Kynurenine formamidase, from Araneidae, is the target.

Target sequence: MDAPCHFAKGRWSVDQIPLDHLIAPAAVVDIKSRAEEDRDALVQVDDLENWEMLSGEKLDGHIVMIRSGWGNRWRDREAFIGTADNDTSKFHFPGVSKEAAKWLADNRDVYGVATETVSLDNGPSQDLIAHRTLLEKNIYGLENVANMEQIPLYGATLYVMPMKIGSASGAPTRIIATFPKILFAKEGRGVTERSLREIIIFNK

Starting binder, the first incumbent: MSEEEFEELKFMRENIEEFVEVAKFYGVNQKVIDLLKSMASSDDSDEEYAERFFEIPDGRTLLRFLFDNFPKDR

Modelled complex:
């Protein structure tokens, strides 16, 4: 977890994040198809607005989860960050655009933004503008999030559990998602069954 | 559109009531649900139906979501 004070002086540290911001509905914004064609793909404002149109809900009170398909690359450094070495000029991975970060910060009361990638900004980013823009509004960041493919786009609740370290700018964080699963009756339609599904997140 | 996507759309159209139940259960916008029902019951060919479906903003994402959450076994 990147606490808001990590990039924004005077903003929340890990221990200052309200509990009702750590337990909230998930909004899974999917850019996987674009990221498959462009490893530097950016979440755009349209992606956020389309999520709202399809759900019929505004992003207010949600934790936004960016699904790029990158979580499956974790064990392959070159596939995950774009290079086998530590040369940051060769970084390639998806992120959040400046415009989308500003749109969230200015127009929605979102609690956090999660990414499967190593950073909220894309690999080529030189200014970390998505970090600065979001964290300035007390919107925390979650990076290196695994198993996003296992949660539904709508209807999940997240439990974000950072280590409570006083005045910390970041912490190891476990994330659990809970969501119901639909089943159809043997003889008919519309029978429901609920299940809990735990999501194990790799620590930064 | 791939052949797999075309067959998925054809299957969803033929089973629209079940897919509507999936969409309602997970909280898809009722206006989107009403659109899906209207398109499935139209006189469109399966090809015209598929073309209209992908005119929905993020329609490919919606298709994938509905299929990923469609009950596989009873």
């Amino acid at each position: 977890m990147d606490a808001p004070c990590h990039f924004a002086k005077g903003r929340w540290s890990v221990d200052q994040i309200p509990l009702d911001h750590l337990i909230a509905p998930a909004a899974v914004v999917d850019i996987k198809s674009r990221a498959e064609e462009d490893r530097d793909a950016l979440v755009q404002v349209d992606d956020l607005e389309n999520w709202e149109m399809l759900s019929g809900e505004k992003l207010d009170g949600h934790i936004v989860m960016i699904r790029s398909g990158w979580g499956n690359r974790w064990r392959d450094r070159e596939a995950f960050i774009g290079t086998a070495d530590n040369d940051t000029s060769k970084f390639h991975f998806p992120g959040v655009s400046k415009e989308a970060a500003k749109w969230l910060a200015d127009n929605r009361d979102v609690y956090g933004v999660a990414t499967e990638t190593v950073s909220l900004d894309n690999g080529p980013s030189q200014d970390l503008i998505a970090h600065r823009t979001l964290l300035e509004k007390n919107i925390y960041g979650l990076e290196n999030v695994a198993n996003m493919e296992q949660i539904p786009l709508y209807g999940a609740t997240l439990y974000v559990m950072p280590m409570k370290i006083g005045s910390a700018s970041g912490a190891p964080t476990r994330i659990i998602a809970t969501f119901p699963k639909i089943l159809f009756a043997k003889e008919g339609r519309g029978v429901t069954e609920r299940s809990l599904r735990e999501i194990i997140i790799f620590n930064k | 559109m791939s052949e797999e996507e075309f067959e998925e759309l054809k299957f969803m159209r033929e089973n629209i009531e079940e897919f509507v139940e999936v969409a309602k259960f997970y909280g898809v916008n009722q206006k989107v649900i009403d659109l899906l029902k209207s398109m499935a019951s139209s006189d469109d060919s399966d090809e015209e139906y598929a073309e209209r479906f992908f005119e929905i903003p993020d329609g490919r994402t919606l298709l994938r979501f509905l299929f990923d959450n469609f009950p596989k076994d009873r």

Everything below is computed: a model's predictions, not laboratory measurements, supply both the structures and the verdict on each mutant.

## Mutant 1: F25V

Phe25 sits on the binder's helix 1, packed against the target's Pro180, Lys181, Ile182 and Thr192. The edit trades its large aromatic ring for a small branched side chain. Is binding to the target predicted to be diminished?

No; it is predicted to be enhanced, and F25V becomes the incumbent. Val25 touches only Pro180 and Ile182, but the binder's neighboring Tyr26 now packs on Pro180 and gains a backbone-to-backbone hydrogen bond with Gly155. Perhaps the smaller side chain leaves Tyr26 room to settle.

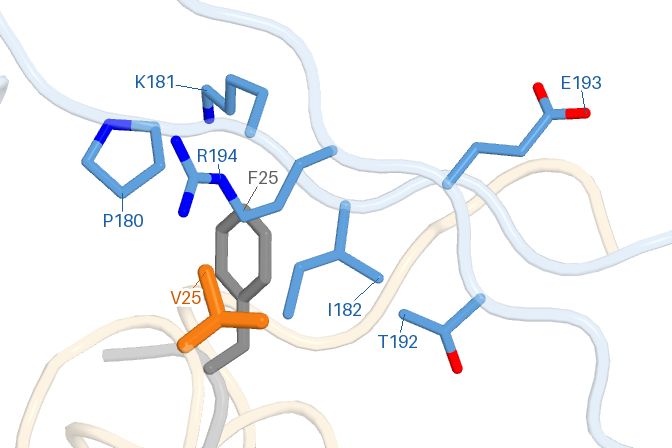
F25V, with the old side chain in gray, the new one in orange and the target's residues, including Pro180, Ile182 and Thr192, in blue. The close-ups each come from a single predicted structure, whose polar contacts are dashed; a bond that most other predictions lack is treated as absent in the text.

## Mutant 2: F70Y

Phe70 lies in the binder's C-terminal loop and packs on the target's Phe184. The edit keeps the ring and adds a hydroxyl. True or false: this mutant is predicted to outperform the incumbent in binding the target.

False; the two are predicted to tie, and the incumbent stays. Tyr70 still packs on Phe184. The shared aromatic ring probably does the work, with the hydroxyl adding nothing noticeable.

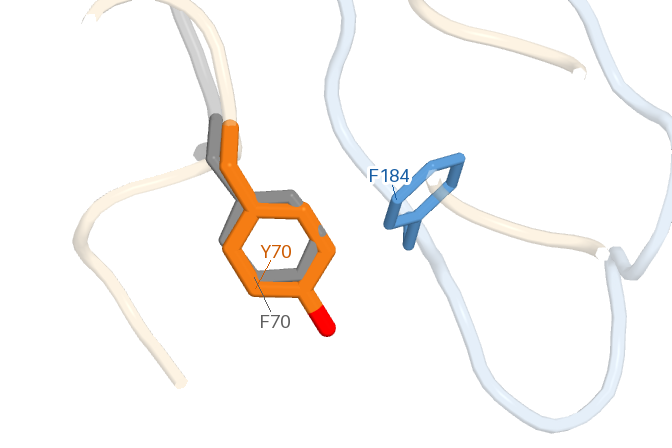
F70Y beside the target's Phe184.

## Mutant 3: V20S/T61N/R64Y

Val20, on helix 1, and Arg64, on helix 4, have no steady contact with the target. Thr61, also on helix 4, only grazes the target's Asp30 and Leu153. Rank this mutant against the incumbent: which is predicted to bind more strongly?

Neither; they look equivalent, so the incumbent stays. Asn61 does gain something: its side chain hydrogen-bonds to the backbone of Asp30 and packs there. Ser20 and Tyr64 remain without steady contacts. The new polar contact may be worth little, or another edit may offset it; the combination cannot say which.

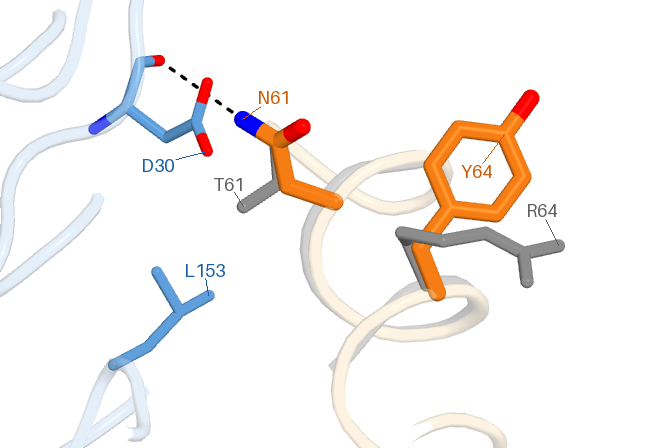
T61N and R64Y, with the target's Asp30 and Leu153.

## Mutant 4: Y49F/N69Q

Tyr49, on helix 3, has no steady contact with the target, and Asn69, near the end of helix 4, makes only slight contact with the target's Pro152. The edits remove a hydroxyl from one and lengthen the other. Tag the mutant with its predicted result: better, worse or tie.

Better, by prediction, and both edits carry forward. Yet Phe49 still has no steady contact and Gln69 still only brushes Pro152. Elsewhere, the binder's Glu21 gains packing on Phe184 while Val32 loses its packing on Leu54. These contacts don't explain the gain, nor show which edit matters.

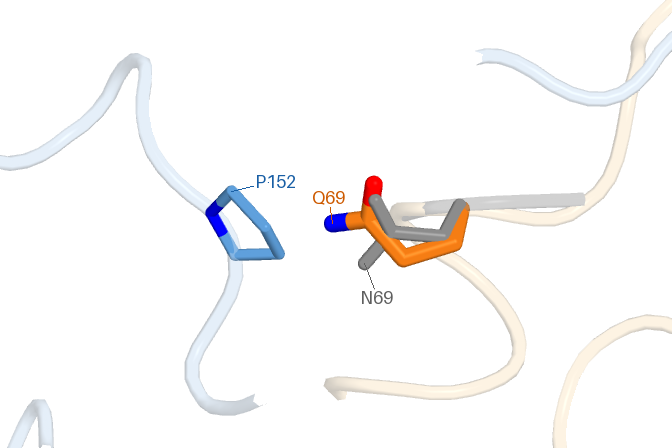
N69Q beside the target's Pro152.

## Mutant 5: L36I/T61N/L62F

Leu36, on helix 2, has no steady contact with the target. Thr61 lightly touches the target's Leu153, and Leu62, next to it on helix 4, packs on Leu54. Could you give me your verdict: is this mutant predicted to be a help, a hindrance or neither for binding?

A help, by prediction; all three edits join the incumbent. Asn61 again hydrogen-bonds through its side chain to the backbone of Asp30, and Phe62 keeps the packing on Leu54. Val32 regains Leu54, while Glu21 loses Phe184. A larger hydrophobic side chain at 62 plausibly suits Leu54, but the gain belongs to the set.

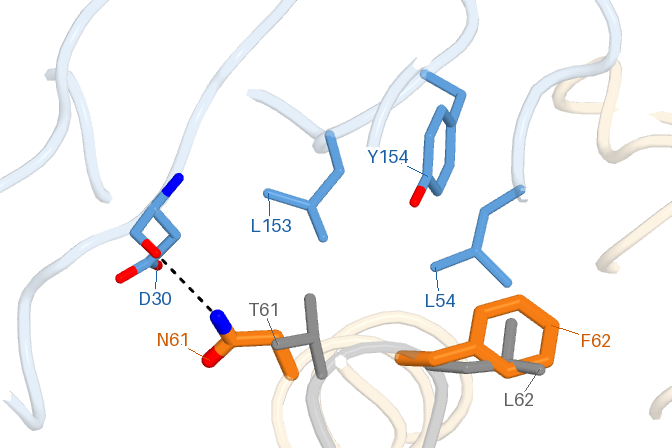
T61N and L62F, with the target's Asp30, Leu54, Leu153 and Tyr154.

## Mutant 6: Y26A/F65R/R74K

Tyr26, on helix 1, packs on the target's Pro152, Tyr154, Pro180 and Ile182 and hydrogen-bonds to the backbone at Gly155 and Pro180. Phe65, on helix 4, packs on Pro152, Leu153 and Tyr154. Arg74, the last residue, packs on Phe184. Is this one I'd regret ordering, going by predicted binding?

Probably; predicted binding gets far worse, and the incumbent stays. Ala26 barely reaches Tyr154 and Gly155, and Lys74 has no steady contact. Arg65 gains a salt bridge with Asp30 and hydrogen bonds to the backbone of Glu149 and Ile151, but lies near the target's like-charged Arg67. The new polar contacts apparently don't repay the lost aromatic packing, though the three edits' shares are unknown.

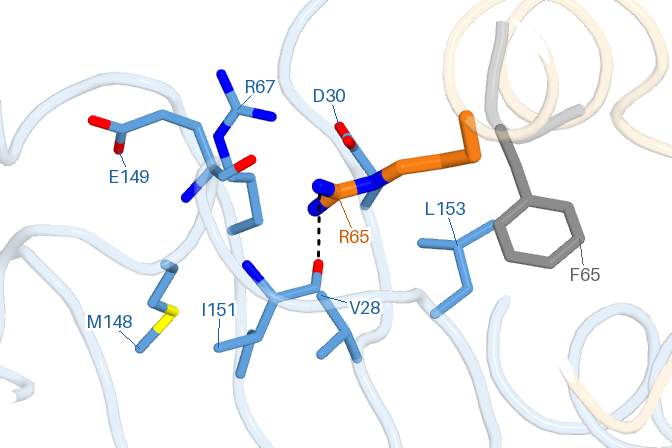
F65R among target residues including Asp30, Arg67, Glu149, Ile151 and Leu153.

## Mutant 7: E18I

Glu18, on helix 1, packs on the target's Phe184. The edit replaces a charged side chain with a hydrophobic one. Is binding to the target predicted to be diminished?

Yes, diminished, so Glu18 stays in the incumbent. Ile18 makes only light contact with Phe184 and Val191. The binder's Gln69 and Pro71 also lose packing, on Pro152 and Ile182 respectively. Hydrophobicity alone seems not to compensate for the poorer contact.

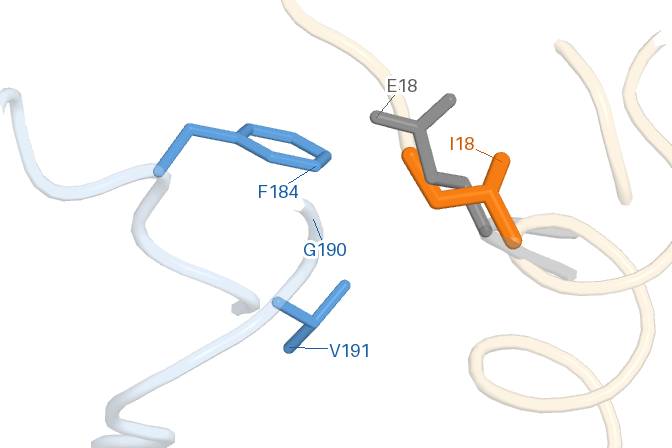
E18I, with the target's Phe184, Gly190 and Val191.

## Mutant 8: R74Q

Arg74 packs on the target's Phe184 from the end of the C-terminal loop. The edit removes its charge but keeps a polar side chain. True or false: the mutant is predicted to outperform the incumbent.

False; a tie is predicted, and the incumbent stays. Gln74 still packs on Phe184, and Glu21 joins it there. The positive charge at 74 seems unnecessary for this contact.

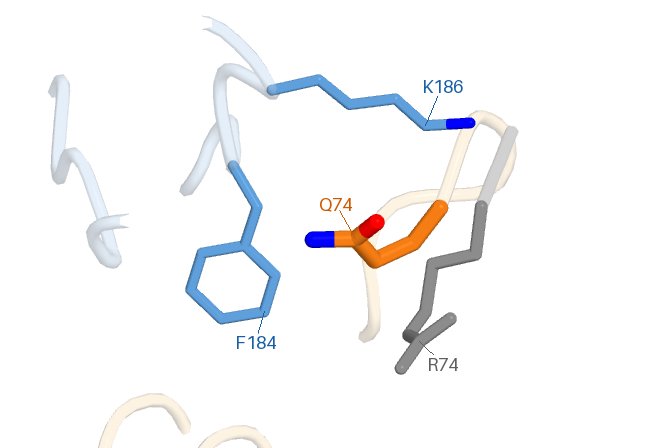
R74Q, with the target's Phe184 and Lys186.

## Mutant 9: V25Y/P57D/R74Y

Val25 packs on the target's Pro180 and Ile182, the loop residue Pro57 on Met53, and Arg74 on Phe184. The edits put aromatic rings at 25 and 74 and a negative charge at 57. Rank the mutant against the incumbent: which is predicted to bind more strongly?

The incumbent, by a large predicted margin; it stays. Tyr25 adds contact with Thr192, but Tyr26 loses its backbone hydrogen bond with Gly155. Asp57 touches the target only lightly, and Tyr74 not steadily at all. Bulk at 25 may again disturb Tyr26, though the other edits could share the blame.

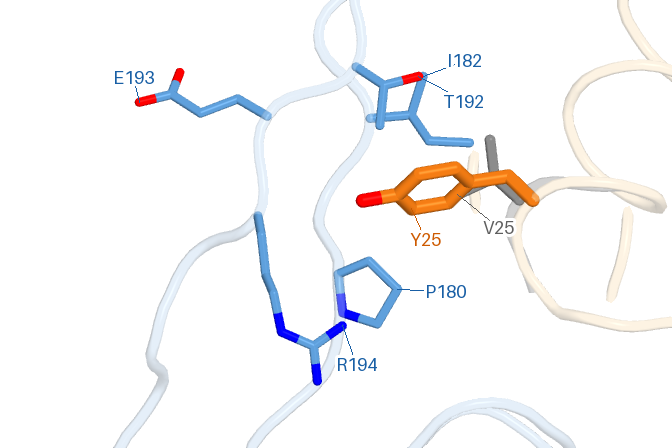
V25Y, with target residues including Pro180, Ile182 and Thr192.

## Mutant 10: R74I

Arg74 still packs on the target's Phe184. This edit puts a hydrophobic side chain there instead. Tag the mutant with its predicted result: better, worse or tie.

Tie, by prediction, and the incumbent stays. Ile74 loses steady contact with the target, while Glu21 gains packing on Phe184. Position 74 looks tolerant, its own contact apparently dispensable.

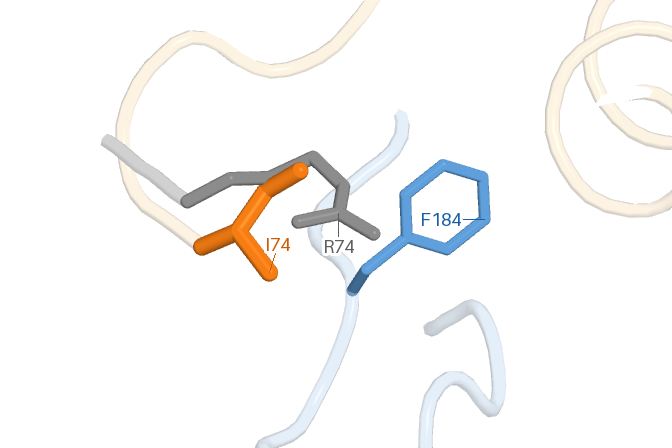
R74I beside the target's Phe184.

## Mutant 11: E21V/Y26R/F65L

Glu21, on helix 1, lightly touches the target's Ile182 and Phe184. Tyr26 has its broad packing and backbone hydrogen bonds, and Phe65 packs on Pro152, Leu153 and Tyr154. Your verdict, please: is the mutant predicted to be a help, a hindrance or neither?

A hindrance, and a large one by prediction; the incumbent stays. The model cannot place this mutant reliably on the target, so there are no new contacts to interpret. Losing two aromatic rings at the interface is a plausible cause, but the edits are not separated.

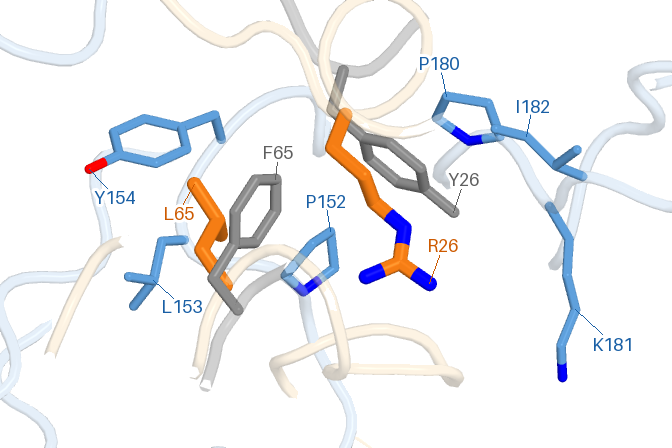
Y26R and F65L, the mutant laid onto the earlier design's pose, with target residues including Pro152, Tyr154 and Ile182.

## Mutant 12: I56S

Ile56, in the loop before helix 4, makes only slight contact with the target's Met53 and Leu54. The edit swaps a hydrophobic side chain for a small polar one. Is it something I'd regret ordering, going by predicted binding?

Probably; predicted binding is far worse, and Ile56 stays. Again the model finds no dependable placement. Such slight contacts don't account for so large a fall. Ile56 may matter more within the binder than against the target, but that is only a guess.

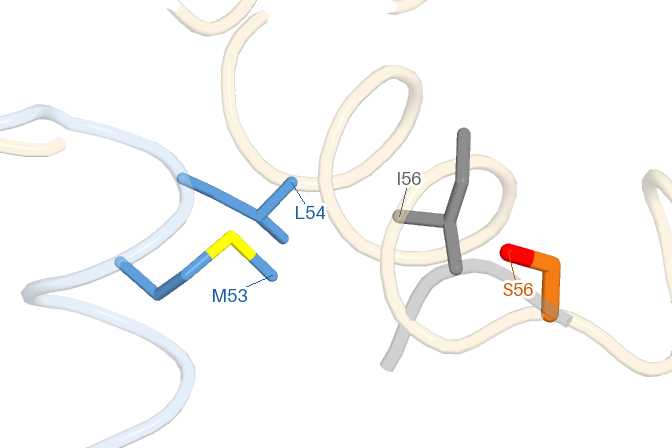
I56S, the mutant laid onto the earlier design's pose, with the target's Met53 and Leu54.

## Mutant 13: V28H/D58L/F65M

Val28, in the loop after helix 1, packs on the target's Tyr154. Asp58, in the loop before helix 4, packs on Asn50, and Phe65 on Pro152, Leu153 and Tyr154. Is binding to the target predicted to be diminished?

Yes, greatly diminished; the incumbent stays. No trustworthy placement emerges, so the new contacts cannot be read. Met65 is hydrophobic but not aromatic, which may be part of the problem; the other two edits may contribute as well.

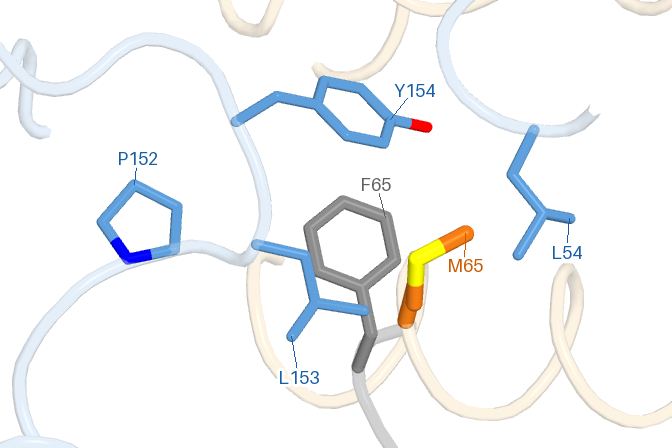
F65M, with the target's Leu54, Pro152, Leu153 and Tyr154.

## Mutant 14: V32T/R74F

Val32, on helix 2, packs on the target's Leu54, and Arg74 on Phe184. The edits make 32 more polar and 74 aromatic. True or false: the mutant is predicted to outperform the incumbent.

False; it is predicted to do far worse, and the incumbent stays. Yet Thr32 still packs on Leu54 and Phe74 on Phe184. A hydroxyl facing a hydrophobic leucine could be costly, but the listed contacts don't explain the size of the loss.

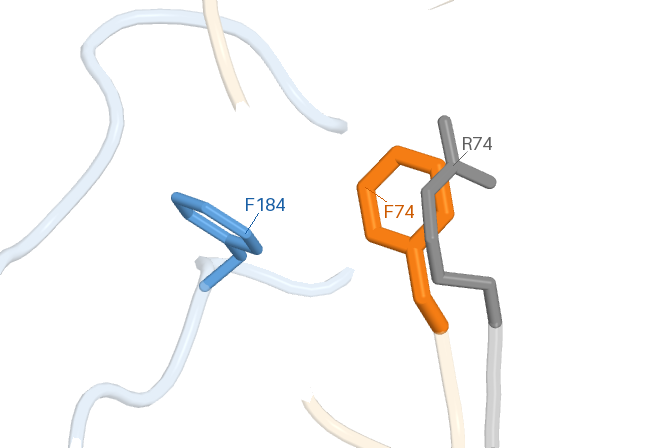
R74F beside the target's Phe184.

## Mutant 15: F67H

Phe67, on helix 4, has no steady contact with the target. The edit exchanges its ring for a more polar one. Rank the mutant against the incumbent: which is predicted to bind more strongly?

Neither; they look equivalent, and the incumbent stays. His67 also makes no steady contact, which fits the small effect. Glu21 and Val22 gain packing on Phe184, without a predicted benefit.

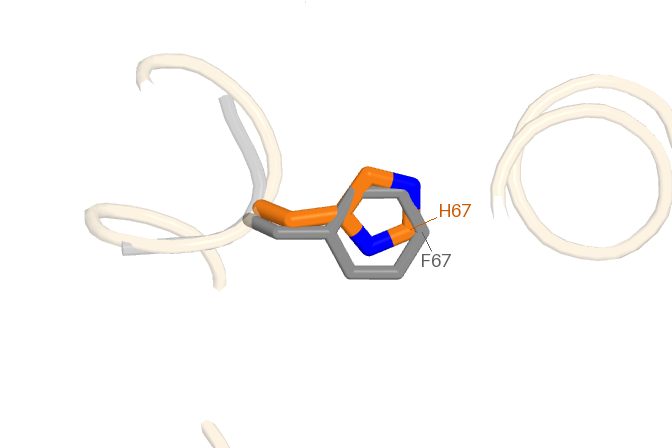
F67H, with no target residue close enough to be drawn.

## Mutant 16: F65W

Phe65 packs on the target's Pro152, Leu153 and Tyr154. This edit, made alone, keeps an aromatic side chain but enlarges it. Tag the mutant with its predicted result: better, worse or tie.

Worse, by prediction, so Phe65 stays. Trp65 touches the same three residues, but Tyr26 loses its packing on Tyr154 and Ile182, and Val25 loses Ile182. The extra bulk may push neighboring contacts out of place.

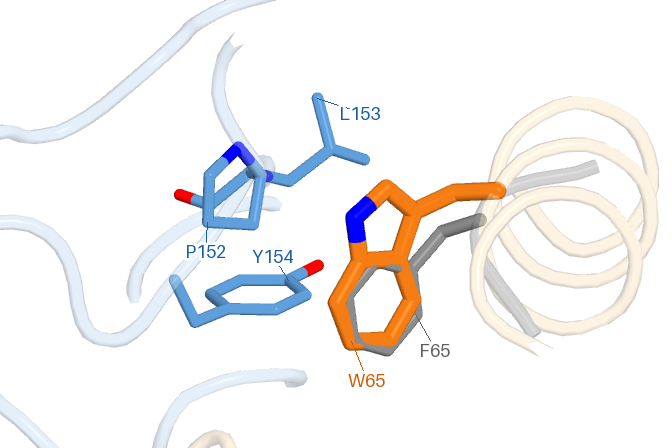
F65W, with the target's Pro152, Leu153 and Tyr154.

## What this target wants from a binder

The last incumbent, carrying F25V, Y49F, N69Q, L36I, T61N and L62F, is the best design overall, predicted to bind far better than the start.

Final sequence: MSEEEFEELKFMRENIEEFVEVAKVYGVNQKVIDLIKSMASSDDSDEEFAERFFEIPDGRNFLRFLFDQFPKDR

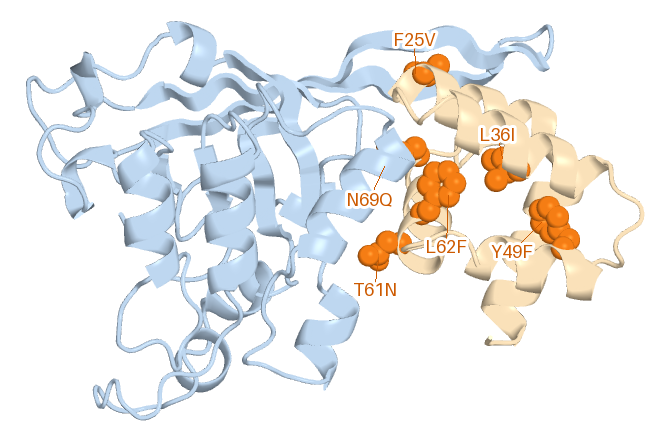
The whole final complex, target in pale blue and binder in pale orange, with the side chains that differ from the start as orange spheres.

The predictions favor a largely hydrophobic interface with a few well-placed polar contacts. At 25, a small valine is preferred to phenylalanine beside Pro180 and Ile182. At 26, tyrosine combines packing with backbone hydrogen bonds; both mutants that lose it fare far worse, though always alongside other edits. At 65, phenylalanine is the side chain to keep: tryptophan alone is worse, and arginine, leucine and methionine all appear in failing combinations.

Around Leu54, phenylalanine at 62 and valine at 32 are reasonable choices, and asparagine at 61 can reach the backbone of Asp30, but none of these is proven individually. Near Phe184, Glu18 is better kept than changed to isoleucine, while position 70 accepts either phenylalanine or tyrosine. Position 74 tolerates glutamine or isoleucine.

Avoid trading aromatic packing for charge, adding bulk where neighbors are already well packed, and assuming that a residue with little target contact is free to change: Ile56 is not, whereas Phe67 accepts histidine.